Mutating a minibinder against a MarR-type protein

The target is an HTH marR-type domain-containing protein from Beutenbergiaceae.

Target sequence: MTDSAAADVTAVDPRVPGLVQHDAAAVALVEEQVSVLFQRAKLLWRRAAESVHPDLQPVGYRMLNYLVRRGPTNAGVLADFLDTDRSVVSRQAKVLGGLELITVEPDPADGRGRLLRATEPACVLVERTRASMTQTLFGGSVRSTPTR

Starting minibinder: MSFIQRIFNELEKNIEELEKRAGKKSPKVRKLAKELKKLKEVVENFEDIEELEKPLKEMLKILKQ

Folding the sequences together gives this model.
Amino acid sequence: MTDSAAADVTAVDPRVPGLVQHDAAAVALVEEQVSVLFQRAKLLWRRAAESVHPDLQPVGYRMLNYLVRRGPTNAGVLADFLDTDRSVVSRQAKVLGGLELITVEPDPADGRGRLLRATEPACVLVERTRASMTQTLFGGSVRSTPTR
Amino acid sequence: MSFIQRIFNELEKNIEELEKRAGKKSPKVRKLAKELKKLKEVVENFEDIEELEKPLKEMLKILKQ
């Protein structure tokens, strides 16, 4: 019946105001678990980029994935989606274009803008990469999703 | 069951237990529980790892405040 870990249960931890000591330790454990999940997701983006090409950064893979899923897109819209500036988008677009994974055209709706379009090989590559990442992350224990 | 799924299941249990014990006293715990519900919906309907980033990033922001 005796709980030898009852000491200091009522002590408030200044790192988490309003919580007793053992609840603050539980919050720290939650932070660690969320951090692990986030690091694993970031690792998968890096692996996806590397599987496409060694020179492609995660942001380049995310651009390509967006173009495959949403269709031809203005460079400014991509920069907004990725929460980055246009110089990052421009540099990665040059990498993707050099790999023949995108084309760049004048945007007919914006005479100074550029429209980026995924090529057919890029569509095939992204679908395979996405399916591989889903399998790796969840190992088939999540609802199966056909590749499209 | 994958390593990631095990961590997600443990995270879910830990946040739900915290909410039961401390949710009334801690806005941080209540915010975490709300973001966990969003994350659960993304995981249950998962099609792309891109969909996981925002809920996880928001949870980290909450935890680091």

All structures and binding outcomes here are computational predictions, not experimental measurements.

The first candidate is N14S, in the binder's first helix, where Asn14 hydrogen bonds to the target's Gln33. The mutation is expected to hurt. Serine keeps that bond, but packing fades elsewhere, including between binder Leu18 and target Asp23. The local contacts offer no clear explanation, and the starting sequence remains the working design.

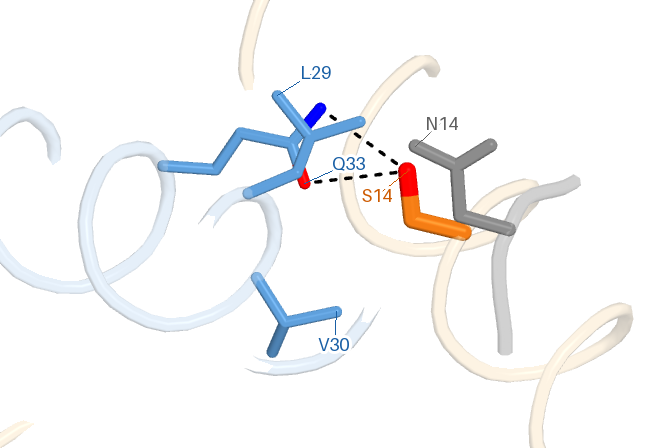
N14S, with the old side chain in gray, the new one in orange and target Leu29, Val30 and Gln33 in blue. Here and below, any dashes link polar atoms that lie close in one sampled model; the text follows the consensus of the predictions, so the two can differ.

Next is F46K, in the loop before the binder's third helix. Phe46 rests against target Thr134, Leu137 and Phe138. This change is expected to help. Lys46 touches only Phe138, so added contact cannot be the reason. Perhaps a flexible, water-friendly side chain suits this loop better than a bulky ring. F46K enters the working design.

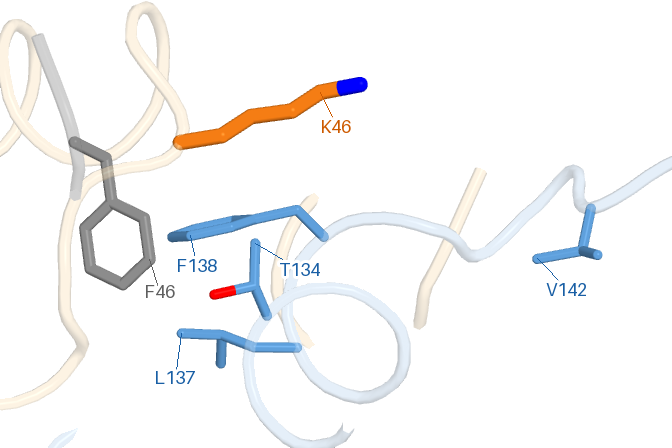
F46K beside target Thr134, Leu137 and Phe138.

V42A shortens a valine in the binder's second helix that only grazes target Phe138. It is expected to make little difference. Ala42 has no lasting contact with the target, and neighboring contacts shift in both directions. The valine probably contributes little to the interface, but with nothing gained, it stays.

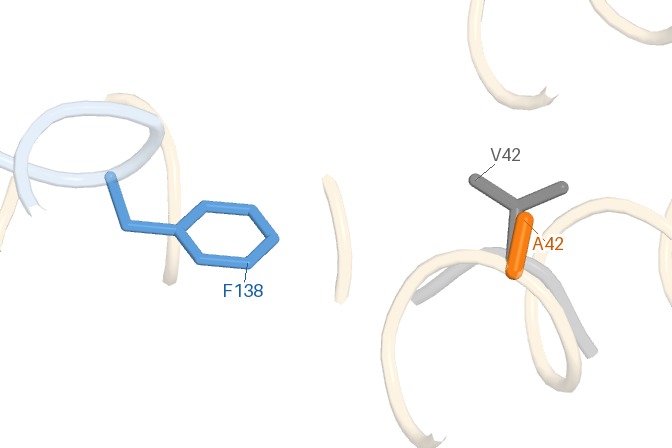
V42A near target Phe138.

N14S comes up again, now alongside Lys46, replacing the same asparagine that bonds to target Gln33. This time the expected effect is neutral. Serine again holds the hydrogen bond while some packing elsewhere slips. Either polar side chain can evidently reach Gln33, but serine shows no advantage in either background, so Asn14 is retained.

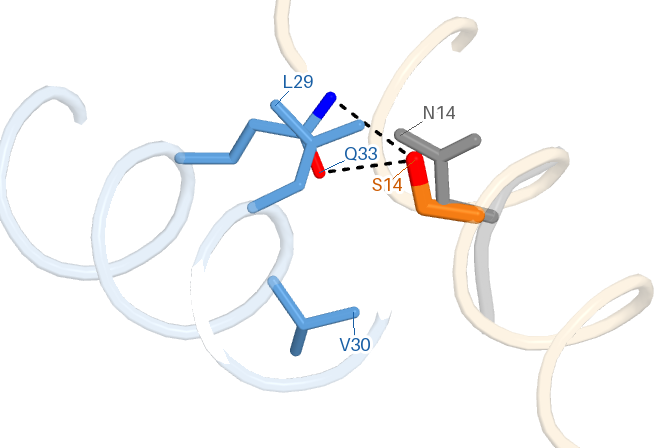
N14S with target Leu29, Val30 and Gln33.

D48E lengthens an acidic residue in the binder's loop. Asp48 hydrogen bonds to target Asn65, lies against Arg69 and Arg130, and forms a salt bridge with Arg130. The longer residue is expected to hurt. Glu48 pairs with both arginines but loses Asn65, and binder Glu51 gives up its own bridge to Arg69. Since the charge is unchanged, aspartate's shorter reach seems to fit this polar network better. Asp48 stays.

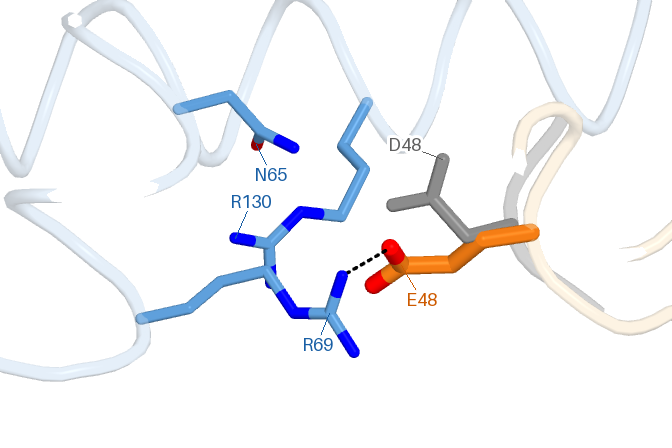
D48E among target Asn65, Arg69 and Arg130.

E50D makes the opposite swap near the start of the binder's third helix, where Glu50 forms a salt bridge with target Arg62 and touches Phe81. Binding is expected to stay about the same. Asp50 exchanges those contacts for hydrogen bonds to target Trp45 and Asn65, with some packing on Trp45. The new bonds may offset the lost bridge, and a negative charge remains near the target's arginines. The working design keeps Glu50.

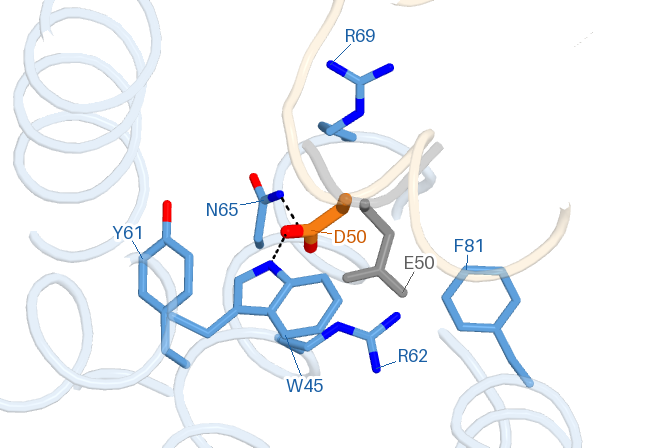
E50D with target Trp45, Arg62, Asn65 and Phe81.

The candidate E50M+L56I changes that same glutamate along with binder Leu56, which sits against target Leu37 and Phe38. Together they are expected to hurt. Met50 lies along target Trp45, Tyr61 and Arg62 without a salt bridge, while Ile56 keeps leucine's partners. Losing the charge is a plausible cause, though isoleucine's branching could also fit the helix less well. Neither mutation is kept.

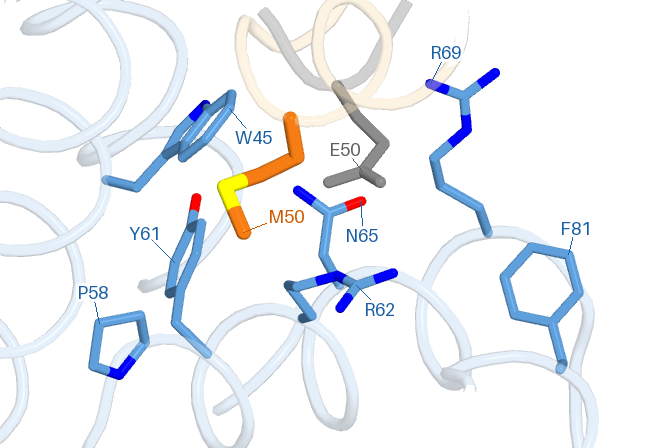
E50M with target Trp45, Tyr61, Arg62 and Phe81.

I4M+L56F alters hydrophobic residues on the binder's first and third helices. Ile4 contacts target Leu37, Arg40 and Leu137, and Leu56 contacts Leu37 and Phe38. The pair is expected to hurt. Met4 adds target Val36 and Phe56 keeps the same neighbors, but binder Phe3 loses Val36 and binder Ile49 loses Ala41. A longer chain and a larger ring may crowd the area around target Leu37, although either could be responsible alone. Both are dropped.

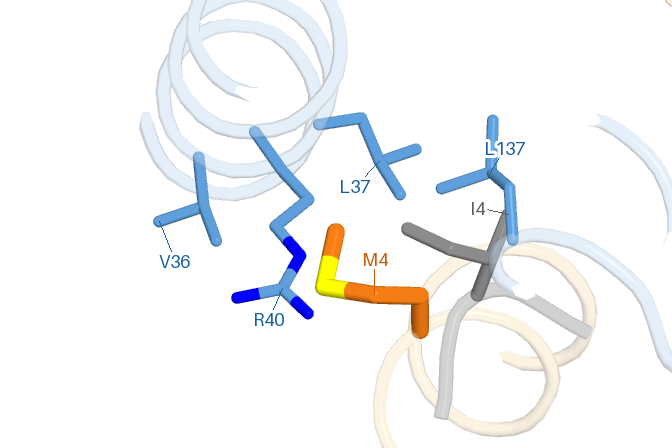
I4M against target Val36, Leu37, Arg40 and Leu137.

In L11M+E50Y, binder Leu11 starts out against target Val30, Gln33 and Val34, and Glu50 against Arg62 and Phe81. The combination is expected to hurt. Met11 shifts from Val30 toward Leu37, and Tyr50 settles among target Leu44, Trp45, Ala48, Tyr61 and Met133. That broad hydrophobic contact may not repay the lost charge, but the change at position 11 could also be the cost. The working design is unchanged.

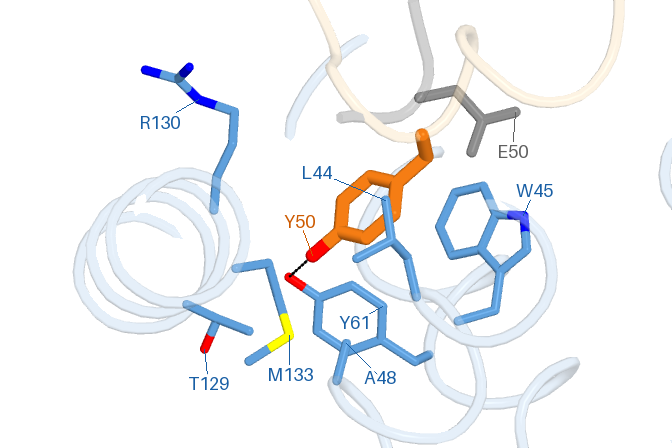
E50Y with target Leu44, Trp45, Ala48, Tyr61 and Met133.

I15L+R21K makes conservative swaps in the binder's first helix, where Ile15 touches target Val30 and Arg21 forms a salt bridge with Asp23. Little change is expected. Leu15 and Lys21 only brush their respective partners, which suggests that these contacts toward the end of the interface bear little load. The pair is not adopted.

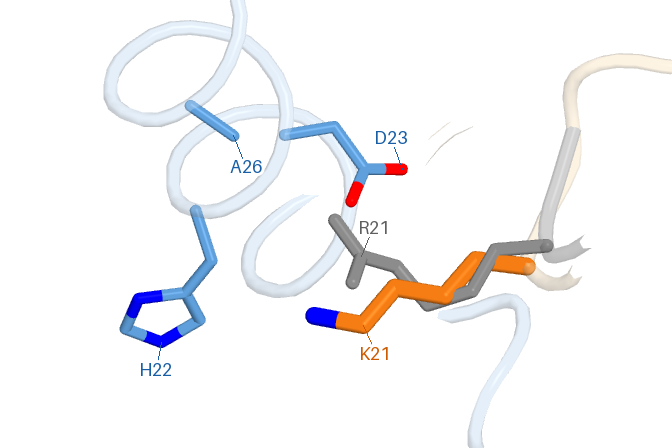
R21K near target His22, Asp23 and Ala26.

V42E puts a charge in place of the binder valine that skims target Phe138. It is expected to hurt. Like alanine, glutamate makes no persistent target contact, but here binder Asp48 also loses its packing against both Arg69 and Arg130. Because alanine is tolerated, the trouble may be the added charge or length unsettling the nearby loop. Val42 remains.

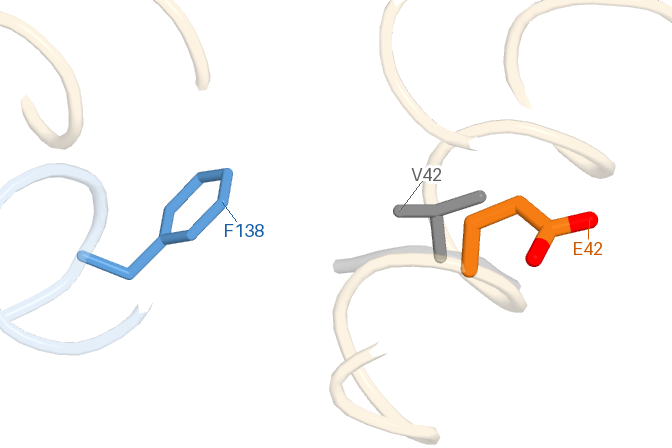
V42E near target Phe138.

I4A trims the binder isoleucine that contacts target Leu37, Arg40 and Leu137. The mutation is expected to help. Ala4 touches only Leu137 and no new contacts appear, so the contacts alone do not explain it. A small residue might let the helix settle more comfortably, which would also be consistent with the result for I4M+L56F, and alanine favors helices. I4A joins F46K in the working design.

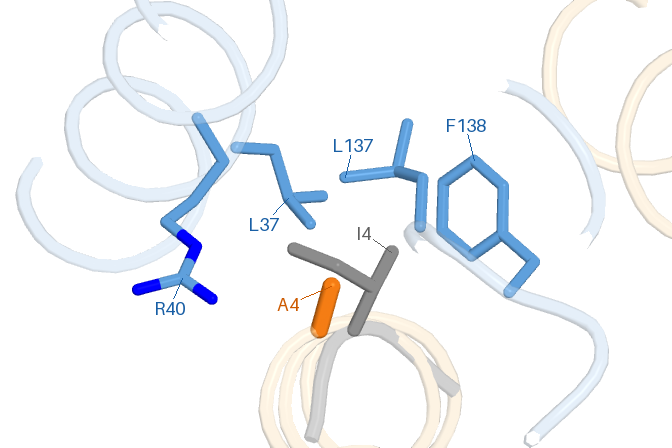
I4A with target Leu37, Arg40 and Leu137.

D48Q+I49H changes adjacent binder residues. Asp48 currently bonds to target Asn65 and forms salt bridges with Arg69 and Arg130, while Ile49 nestles among Leu44, Trp45, Met133 and Leu137. This candidate is expected to hurt. Gln48 has no stable partner, His49 touches only Phe138, and the binder's bridges to Arg62 disappear. Removing a charged anchor and making a hydrophobic one polar probably displaces this end of the helix, though their shares cannot be separated. Neither carries forward.

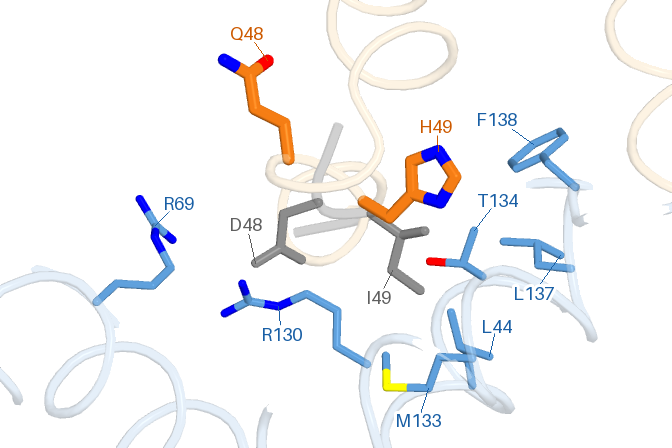
D48Q+I49H with target Leu44, Arg69, Arg130, Met133, Leu137 and Phe138.

For V29I+E53Y, binder Val29 in the second helix has no regular target contact, while Glu53 in the third lies against target Phe38 and Trp45 and forms a salt bridge with Arg62. The two are expected to help. Ile29 just reaches target Val27. Tyr53 packs against Phe38, Trp45, Arg62 and Asp83 and hydrogen bonds to Asp83. A ring with a polar tip plausibly suits this mixed aromatic and charged site, although neither mutation is tested alone. Both go into the working design.

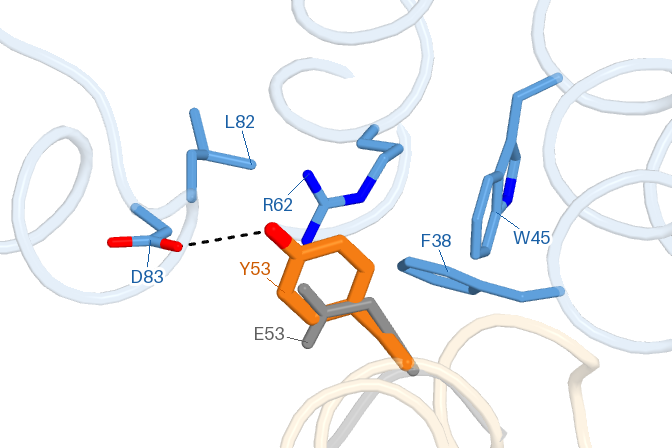
E53Y among target Phe38, Trp45, Arg62 and Asp83.

L18K+Y53L replaces that tyrosine, with its aromatic packing and bond to target Asp83, and binder Leu18, which covers target Asp23, Ala26 and Val27. It is expected to hurt a great deal. Lys18 retains only Ala26, and Leu53 only Phe38 and Trp45. The salt bridges from binder Arg21 to Asp23 and binder Lys57 to Asp83 also vanish. Loosening two distant parts of the interface at once may explain the size of the loss. Leu18 and Tyr53 stay.

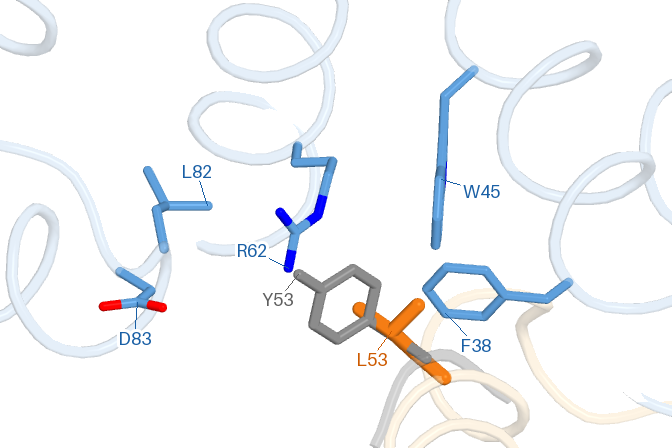
Y53L with target Phe38, Trp45, Arg62 and Asp83.

E50M+Y53W removes binder Glu50, which contacts target Arg62 and Phe81, and enlarges the ring at Tyr53, which spans from Phe38 and Trp45 to Asp83. A large loss of binding is expected. Met50 moves among target Leu44, Trp45, Tyr61 and Met133, while binder Ile49 loses Leu44 and Trp45. Trp53 keeps Phe38, Trp45 and Arg62 but misses Asp83. The pair sacrifices a salt bridge and a hydrogen bond, and methionine may also compete for Ile49's site. It is discarded.

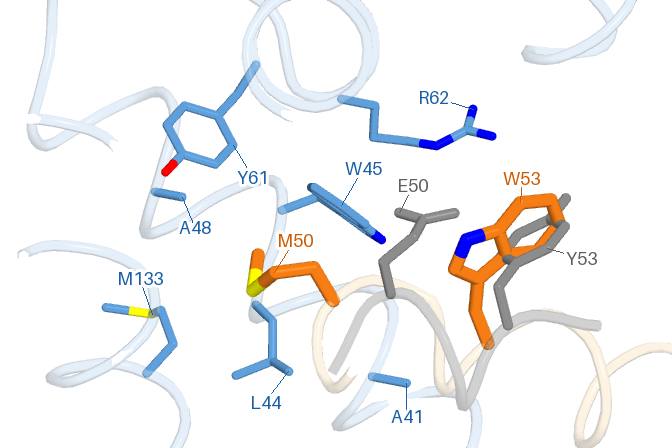
E50M+Y53W with target Leu44, Trp45, Tyr61, Arg62 and Met133.

E50Q swaps the binder glutamate that bridges to target Arg62 and touches Phe81 for a neutral residue of similar shape. It is expected to hurt. Gln50 still packs on both, adds Asn65 and hydrogen bonds to the backbone of Arg62, but the salt bridge is gone and binder Tyr53 loses Asp83. This is the cleanest hint that the charge matters, and it fits the tolerated aspartate and the losses with methionine and tyrosine. Glu50 is kept.

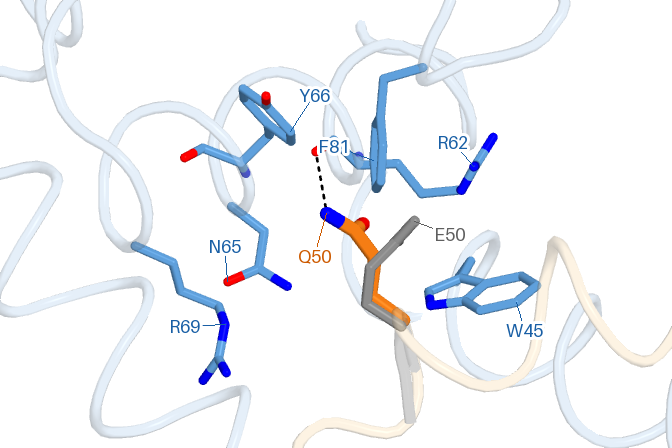
E50Q with target Arg62, Asn65 and Phe81.

The best design overall carries I4A+V29I+F46K+E53Y. It is expected to bind far better than the starting design, and its interface is predicted with confidence.

Final minibinder: MSFAQRIFNELEKNIEELEKRAGKKSPKIRKLAKELKKLKEVVENKEDIEELYKPLKEMLKILKQ

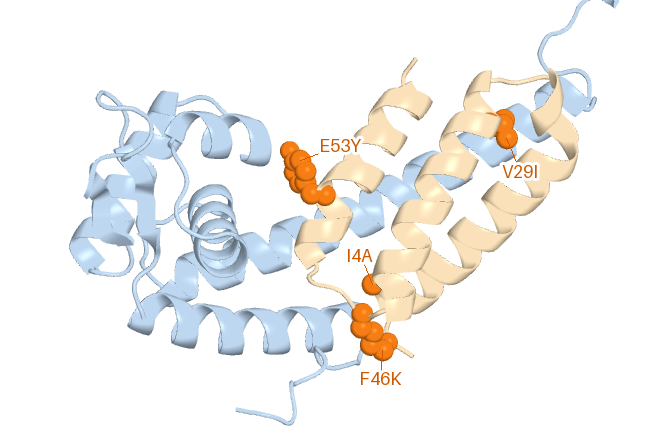
The whole final complex, with the target in pale blue, the binder in pale orange and side chains that differ from the start as orange spheres.

The predictions favor a binder that covers the target's hydrophobic stretch from Ala26 to Phe38 with aliphatic side chains, here Ile7, Leu11, Leu18, Leu56, Met59, Leu60 and Leu63. Several of these are never varied, so their role is inferred from contacts. Binder position 49 appears to need a hydrophobic residue for target Leu44, Trp45, Met133 and Leu137. Next to it, target Arg62, Arg69 and Arg130 favor acids, with aspartate at binder position 48 and either acid at 50. Tyrosine is the favored residue at 53, where it can meet target Phe38 and Trp45 while bonding to Asp83.

The predictions also prefer alanine to isoleucine at binder position 4 and lysine to phenylalanine at 46, even though both touch less of the target. They argue against neutralizing position 50, lengthening Asp48 or placing glutamate at 42, and against adding hydrophobic bulk at the expense of well-placed polar contacts.